# Review of minibinder designs against transcriptional repressor SdpR

Target, transcriptional repressor SdpR: MRSVSLIFKALGDPTRREILRVLRERDLTPSELLERIHVTQPTLSHHLDILKRADLVEGTRKGQHILYTLNMGVFEMALEYLRTLTVQGDKNDR

Starting binder: SKDLKKLIAKLKEILDNAEASEEGIDKAYEKIIKEMKKNAKKLGPGEVIIAAVVIYVEMKKKMKKDKISYKYIQKLIPQFLIDLEDILDEI

Predicted structure:
Amino acid sequence: MRSVSLIFKALGDPTRREILRVLRERDLTPSELLERIHVTQPTLSHHLDILKRADLVEGTRKGQHILYTLNMGVFEMALEYLRTLTVQGDKNDR
Amino acid sequence: SKDLKKLIAKLKEILDNAEASEEGIDKAYEKIIKEMKKNAKKLGPGEVIIAAVVIYVEMKKKMKKDKISYKYIQKLIPQFLIDLEDILDEI
Repeated sequence: MRSVSLIFKALGDPTRREILRVLRERDLTPSELLERIHVTQPTLSHHLDILKRADLVEGTRKGQHILYTLNMGVFEMALEYLRTLTVQGDKNDR
Repeated sequence: SKDLKKLIAKLKEILDNAEASEEGIDKAYEKIIKEMKKNAKKLGPGEVIIAAVVIYVEMKKKMKKDKISYKYIQKLIPQFLIDLEDILDEI
């Protein structure tokens, strides 16, 4: 389940961008994320679900915990999509 | 479009003046984001995206030429997209 629309919708929320910022620093479990992102556990779970559905993050089971990591390829794909739009949408060439 | 061309020229100048190192690219990146924020409302979201795409391509070329590690390049990409979305939110 991955579309460019889902990616940009997921990026549109400031809390989700902050989650991505802290994950850029290192891979984190949900409890470590709760320590860094001052929201409730249900709110964090909701945001992580949105990020997972957009493929911006992956969860890998590590024993009884899930370790979240950024999917770097999806970020690159999103920037490349913007590049194709600027070429195709601009008739006067940049 | 005139304002867009001025911004792109300024961003390229910042990048061209960067030292060939991760620290040099970091300093250039911060100036680039600052300059984009400064011009964002004047340009509007469409032209901000165009400027972002142009400078993204130029930053990748510079980092490849300067032999900046792939690991650094990989981490810059999410940072740039996140910062771009922050800029667009302010418009």

All structures and binding outcomes here come from prediction, and none has been measured.

## 1. Y56V

Tyr56, on the binder's third helix, rests against target Leu79. Replacing it with valine gives a poorer predicted binder. Val56 still reaches Leu79, but binder Phe80 loses that residue and binder Leu81 loses target Leu11. The larger ring may support the packing around it. The starting design remains the incumbent.

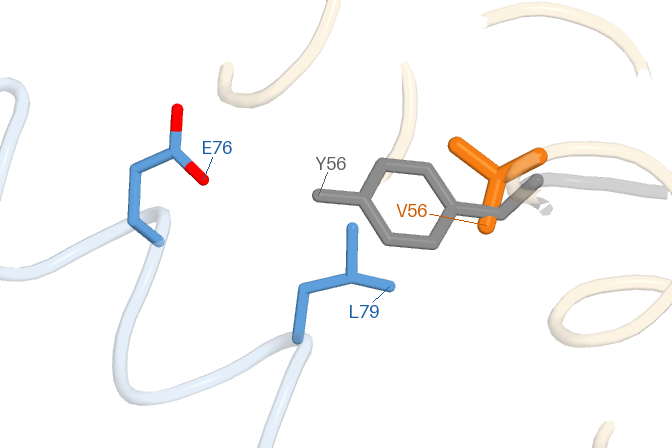
Y56V beside target Glu76 and Leu79, with the old side chain in gray, the new one in orange and target residues in blue. The close-ups each come from a single predicted structure, whose polar contacts are dashed; the text follows the consensus of the predictions, so the two can differ.

## 2. V53H and Q74L

Val53, in helix 3, nestles against target Leu82, Arg83 and Thr86, while Gln74, in helix 4, grazes target Met72. With both edits, predicted affinity decreases sharply. His53 keeps only Arg83, and Leu74 stays as peripheral as the glutamine. A polar ring probably suits valine's niche badly, though the edits cannot be judged separately. Neither is kept.

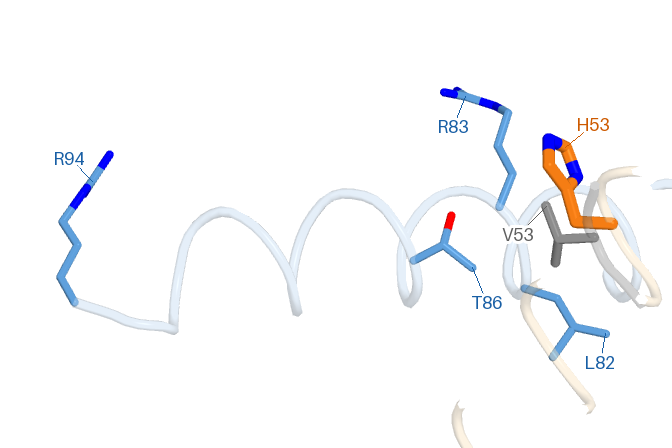
V53H with target Leu82, Arg83, Thr86 and Arg94.

## 3. Y56L and D86W

Tyr56 touches target Leu79, and Asp86, in helix 4, forms salt bridges with target Arg17 and Arg21. Changing both is predicted to be very harmful. The candidate cannot be placed reliably on the target, so its contacts are unknown. Losing the charge pairing is a plausible cause, but the smaller residue at 56 may contribute. The incumbent stands.

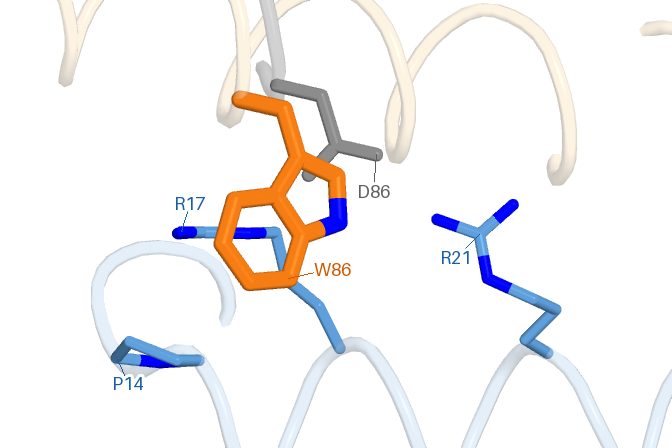
D86W with target Pro14, Arg17 and Arg21.

## 4. Q74F

Binder Gln74 makes only glancing contact with target Met72. The phenylalanine candidate is a much poorer predicted binder and is dropped. Phe74 actually lies more fully against Met72, so the contacts do not explain the decline.

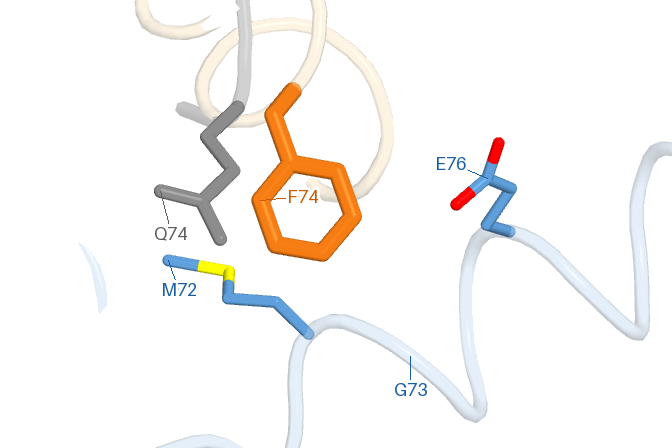
Q74F with target Met72, Gly73 and Glu76.

## 5. V57L

Val57, in helix 3, just brushes target Arg83. Lengthening it to leucine leaves predicted affinity about the same. Leu57 makes fuller contact with the arginine, which apparently adds little, and the incumbent keeps its valine.

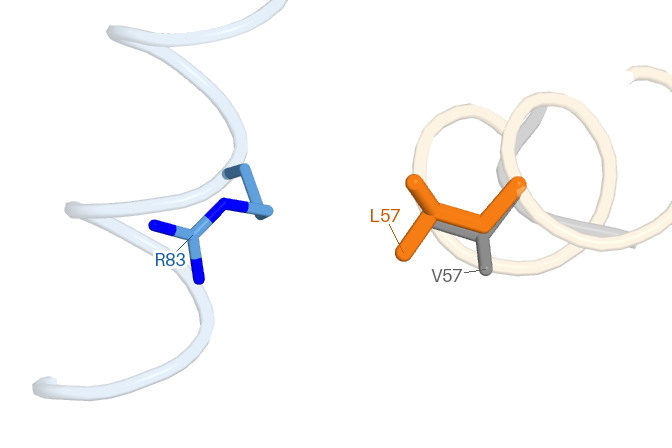
V57L beside target Arg83.

## 6. L81M

Leu81, in helix 4, sits in a hydrophobic patch formed by target Leu11, Phe75 and Leu79. Methionine here is predicted to be harmless, with no clear benefit. It retains all three partners and adds target Ala78 and Leu82. The cost of ordering a more flexible chain may offset the extra reach. Leu81 stays.

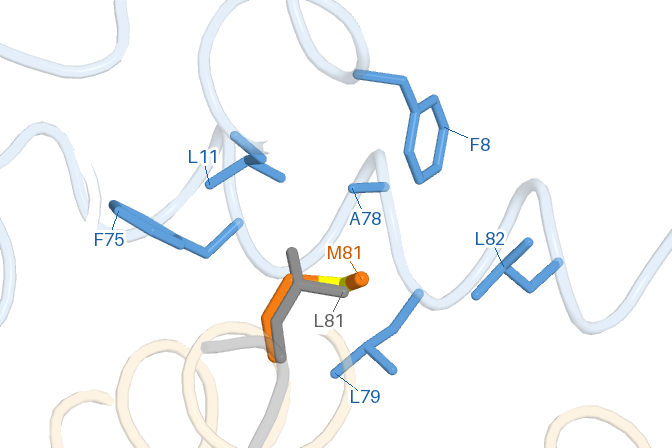
L81M among target Phe8, Leu11, Phe75, Ala78, Leu79 and Leu82.

## 7. I77V and I82L

Both edits fall in helix 4, where Ile77 touches target Phe75, Glu76 and Leu79, and Ile82 touches target Arg17, Leu20 and Arg21. Predicted affinity increases, and this candidate becomes the incumbent.

Val77 gives up Leu79, binder Leu82 keeps the isoleucine's three partners, and binder Pro78 gains target Arg24. The helix may seat better with these reshaped side chains, and leucine generally favors a helix more than isoleucine does. Neither edit can be credited alone.

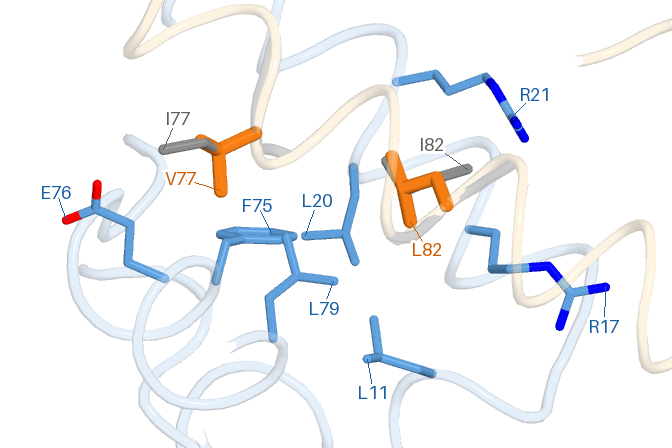
I82L and I77V with target Leu11, Arg17, Leu20, Arg21, Phe75, Glu76 and Leu79.

## 8. D86Y

Binder Asp86 pairs its negative charge with target Arg17 and Arg21. With tyrosine in its place, predicted affinity decreases steeply. Tyr86 merely skims Arg17, both salt bridges vanish, and binder Glu85 also loses its packing against Arg17. Together with the earlier tryptophan candidate, this suggests that an aromatic ring cannot replace the carboxylate. Asp86 is retained.

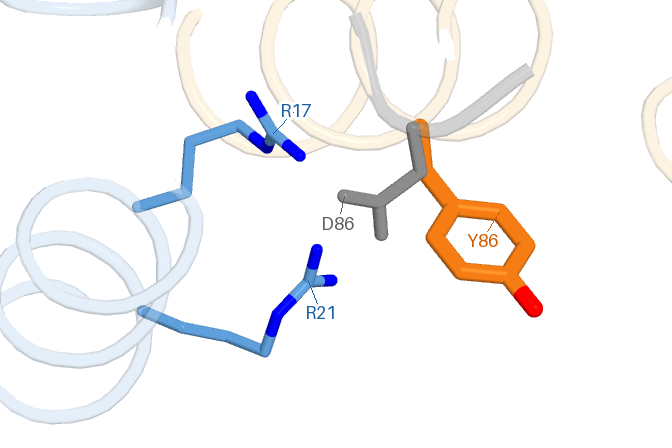
D86Y beside target Arg17 and Arg21.

## 9. D83Q

Asp83, a turn earlier on helix 4, forms a salt bridge with target Arg21. The edit to glutamine is predicted to be harmful. Gln83 finds no lasting partner on the target, which suggests that polarity without charge is insufficient here. The incumbent is unchanged.

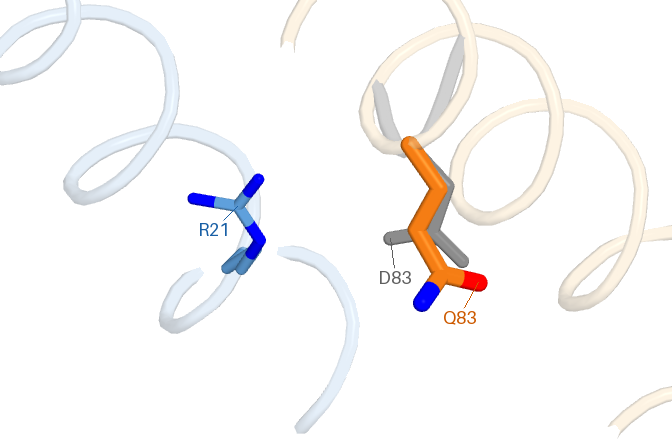
D83Q beside target Arg21.

## 10. V53I and K75D

Binder Val53 contacts target Leu82, Arg83 and Thr86, and binder Lys75 hydrogen-bonds to target Arg24 through its backbone. The double edit yields a poorer predicted binder and is set aside.

Asp75 preserves the backbone bond but forms no salt bridge. Ile53 loses Thr86 and binder Ile49 loses target Leu82, although binder Val77 gains target Leu79. Extra bulk at 53 may displace helix 3, but the charge reversal at 75 could also be responsible.

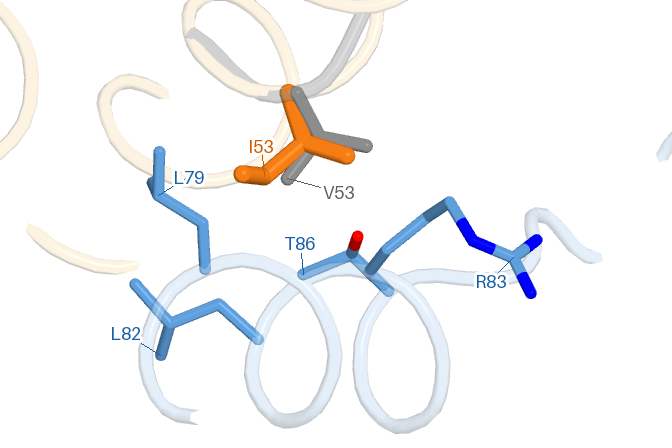
V53I with target Leu79, Leu82, Arg83 and Thr86.

## 11. E85M

Glu85, in helix 4, lies against target Leu11 and Arg17 without forming a salt bridge. The methionine candidate is a better predicted binder and takes over as incumbent. Met85 keeps both partners and extends to target Phe8. This spot seems to reward nonpolar surface, despite the nearby arginine.

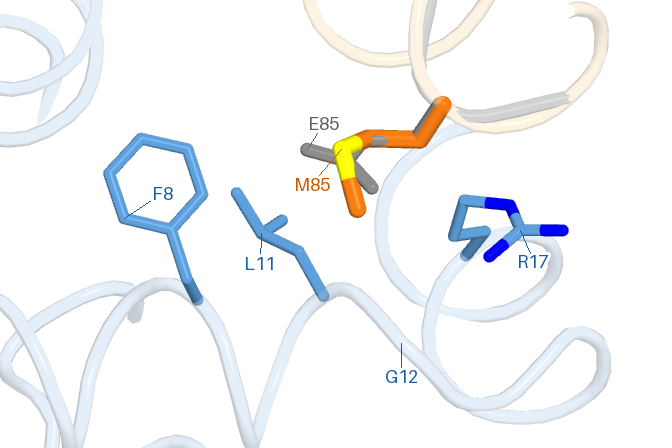
E85M with target Phe8, Leu11, Gly12 and Arg17.

## 12. M85G

Binder Met85 spans target Phe8, Leu11 and Arg17. When glycine replaces it, predicted affinity decreases. Gly85 has only a faint contact with Arg17. Binder Leu81 also loses target Leu11 and binder Pro78 loses target Arg24, while binder Val77 picks up target Leu79. Glycine probably leaves the hydrophobic patch uncovered and may loosen the helix. Met85 stays.

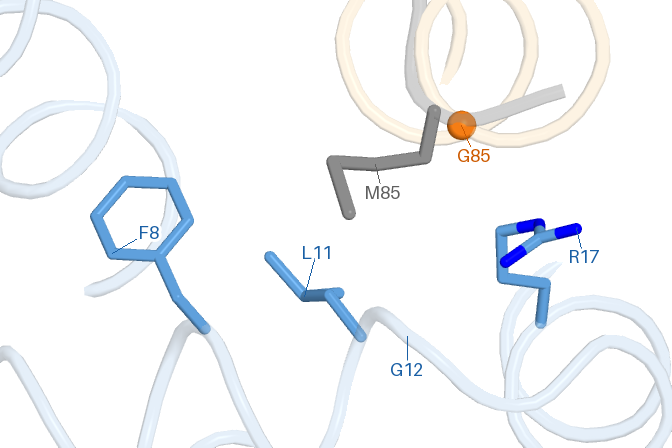
M85G with target Phe8, Leu11, Gly12 and Arg17.

## 13. Y56F

Binder Tyr56 leans on target Leu79, and this edit removes only its hydroxyl. The change is predicted to be harmless but no improvement. Phe56 holds the same contact, and binder Val77 also reaches Leu79. Given the decline with valine, the ring appears to be what matters in this incumbent, which keeps its tyrosine.

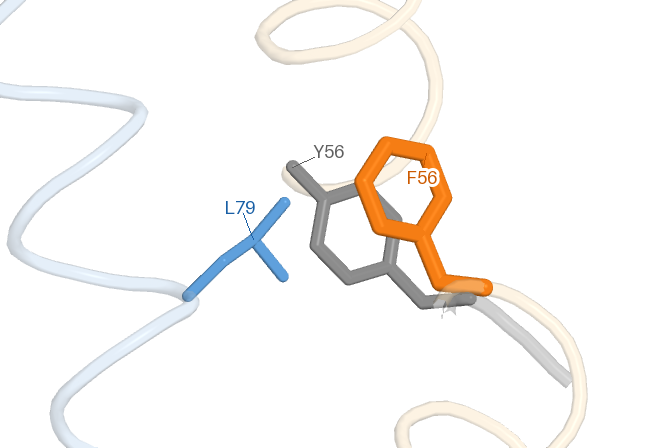
Y56F beside target Leu79.

## 14. P78A

Pro78, in helix 4, touches target Arg24, Leu70, Met72 and Phe75. Alanine here is predicted to be helpful, making this candidate the new incumbent.

Ala78 retains only Arg24 and Phe75, but helix 3 engages target Glu80: binder Tyr56 now touches and hydrogen-bonds to it, and binder Lys60 forms a salt bridge with it. Alanine restores a backbone amide hydrogen that proline lacks and takes up less room, which may let both helices settle into a better position.

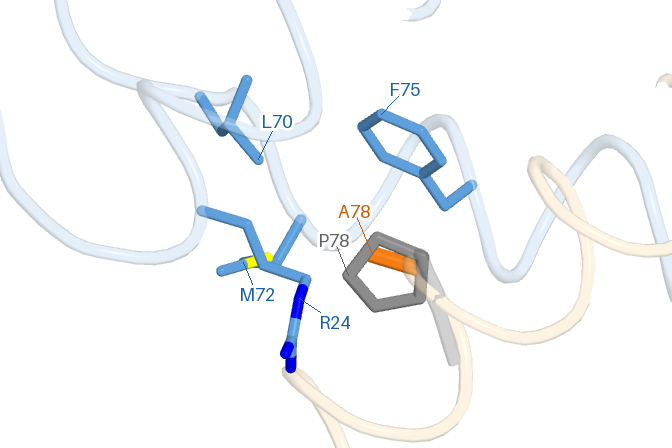
P78A with target Arg24, Leu70, Met72 and Phe75.

## 15. L82K and M85A

Binder Leu82 lies against target Arg17, Leu20, Arg21 and Phe75, with a backbone hydrogen bond to Arg21. Binder Met85 covers target Phe8, Leu11 and Arg17. Editing both produces a far poorer predicted binder, with no dependable placement on the target. Lysine would bring positive charge between two arginines, and alanine would remove much of the nonpolar cover. Either could be to blame, and neither is carried forward.

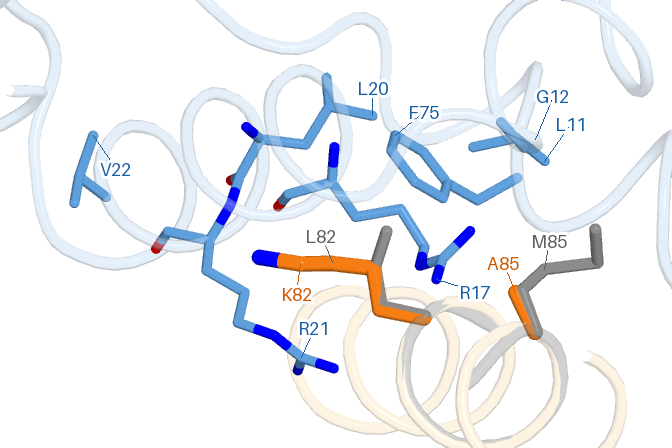
L82K and M85A, laid onto the earlier design's pose, with target Leu11, Gly12, Arg17, Leu20, Arg21, Val22 and Phe75.

## 16. M85F

Binder Met85, in contact with target Phe8, Leu11 and Arg17, becomes phenylalanine. Predicted affinity is essentially unchanged. Phe85 meets the same three residues, suggesting that either large nonpolar side chain can serve. The incumbent keeps methionine.

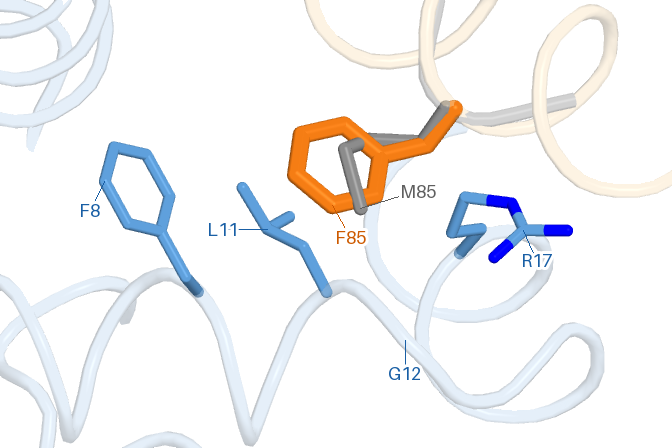
M85F with target Phe8, Leu11, Gly12 and Arg17.

## The best design and what SdpR wants

Candidate 14 is the best overall. It carries I77V, P78A, I82L and E85M, has a confidently modelled interface, and is a far better predicted binder than the starting design.

Final binder: SKDLKKLIAKLKEILDNAEASEEGIDKAYEKIIKEMKKNAKKLGPGEVIIAAVVIYVEMKKKMKKDKISYKYIQKLVAQFLLDLMDILDEI

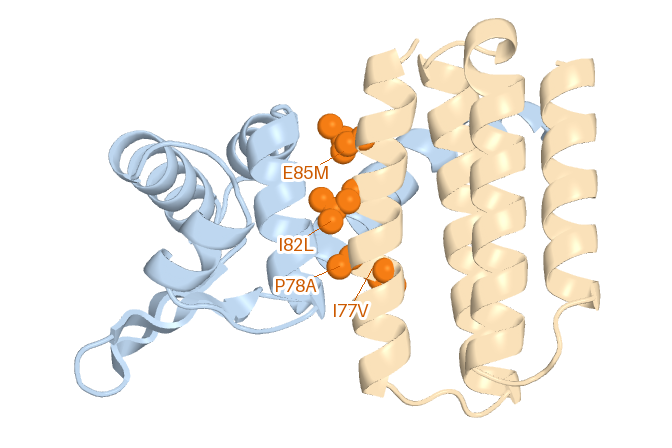
The final complex, with the target in pale blue, the binder in pale orange and the side chains that differ from the start as orange spheres.

The predictions favor a fourth helix that lays nonpolar side chains across target Phe8, Leu11, Leu20, Phe75 and Leu79. On the binder, that means leucine or methionine at 81, methionine or phenylalanine at 85, alanine over proline at 78, and Val77 with Leu82, which are supported only as a pair.

Beside this strip, the predictions favor acidic residues facing target Arg17 and Arg21. Binder Asp83 and Asp86 each resist the replacements tried. Binder Asp89 also pairs with Arg17 and binder Gln79 hydrogen-bonds to target Arg24, though neither is tested.

On helix 3, the favored arrangement has compact Val53 against target Leu82, Arg83 and Thr86, an aromatic ring at 56 over target Leu79, and Lys60 pairing with target Glu76 and Glu80. Tyrosine at 56 also supplies a hydrogen bond to Glu80 in the final design.

The predictions argue against removing the charge at binder positions 83 or 86, shrinking 56 or 85, and placing phenylalanine at 74. Larger residues at 53 and lysine at 82 also look unfavorable, though they appear only alongside other edits. Added contact alone, as at 57, 74 and 81, does not ensure higher predicted affinity.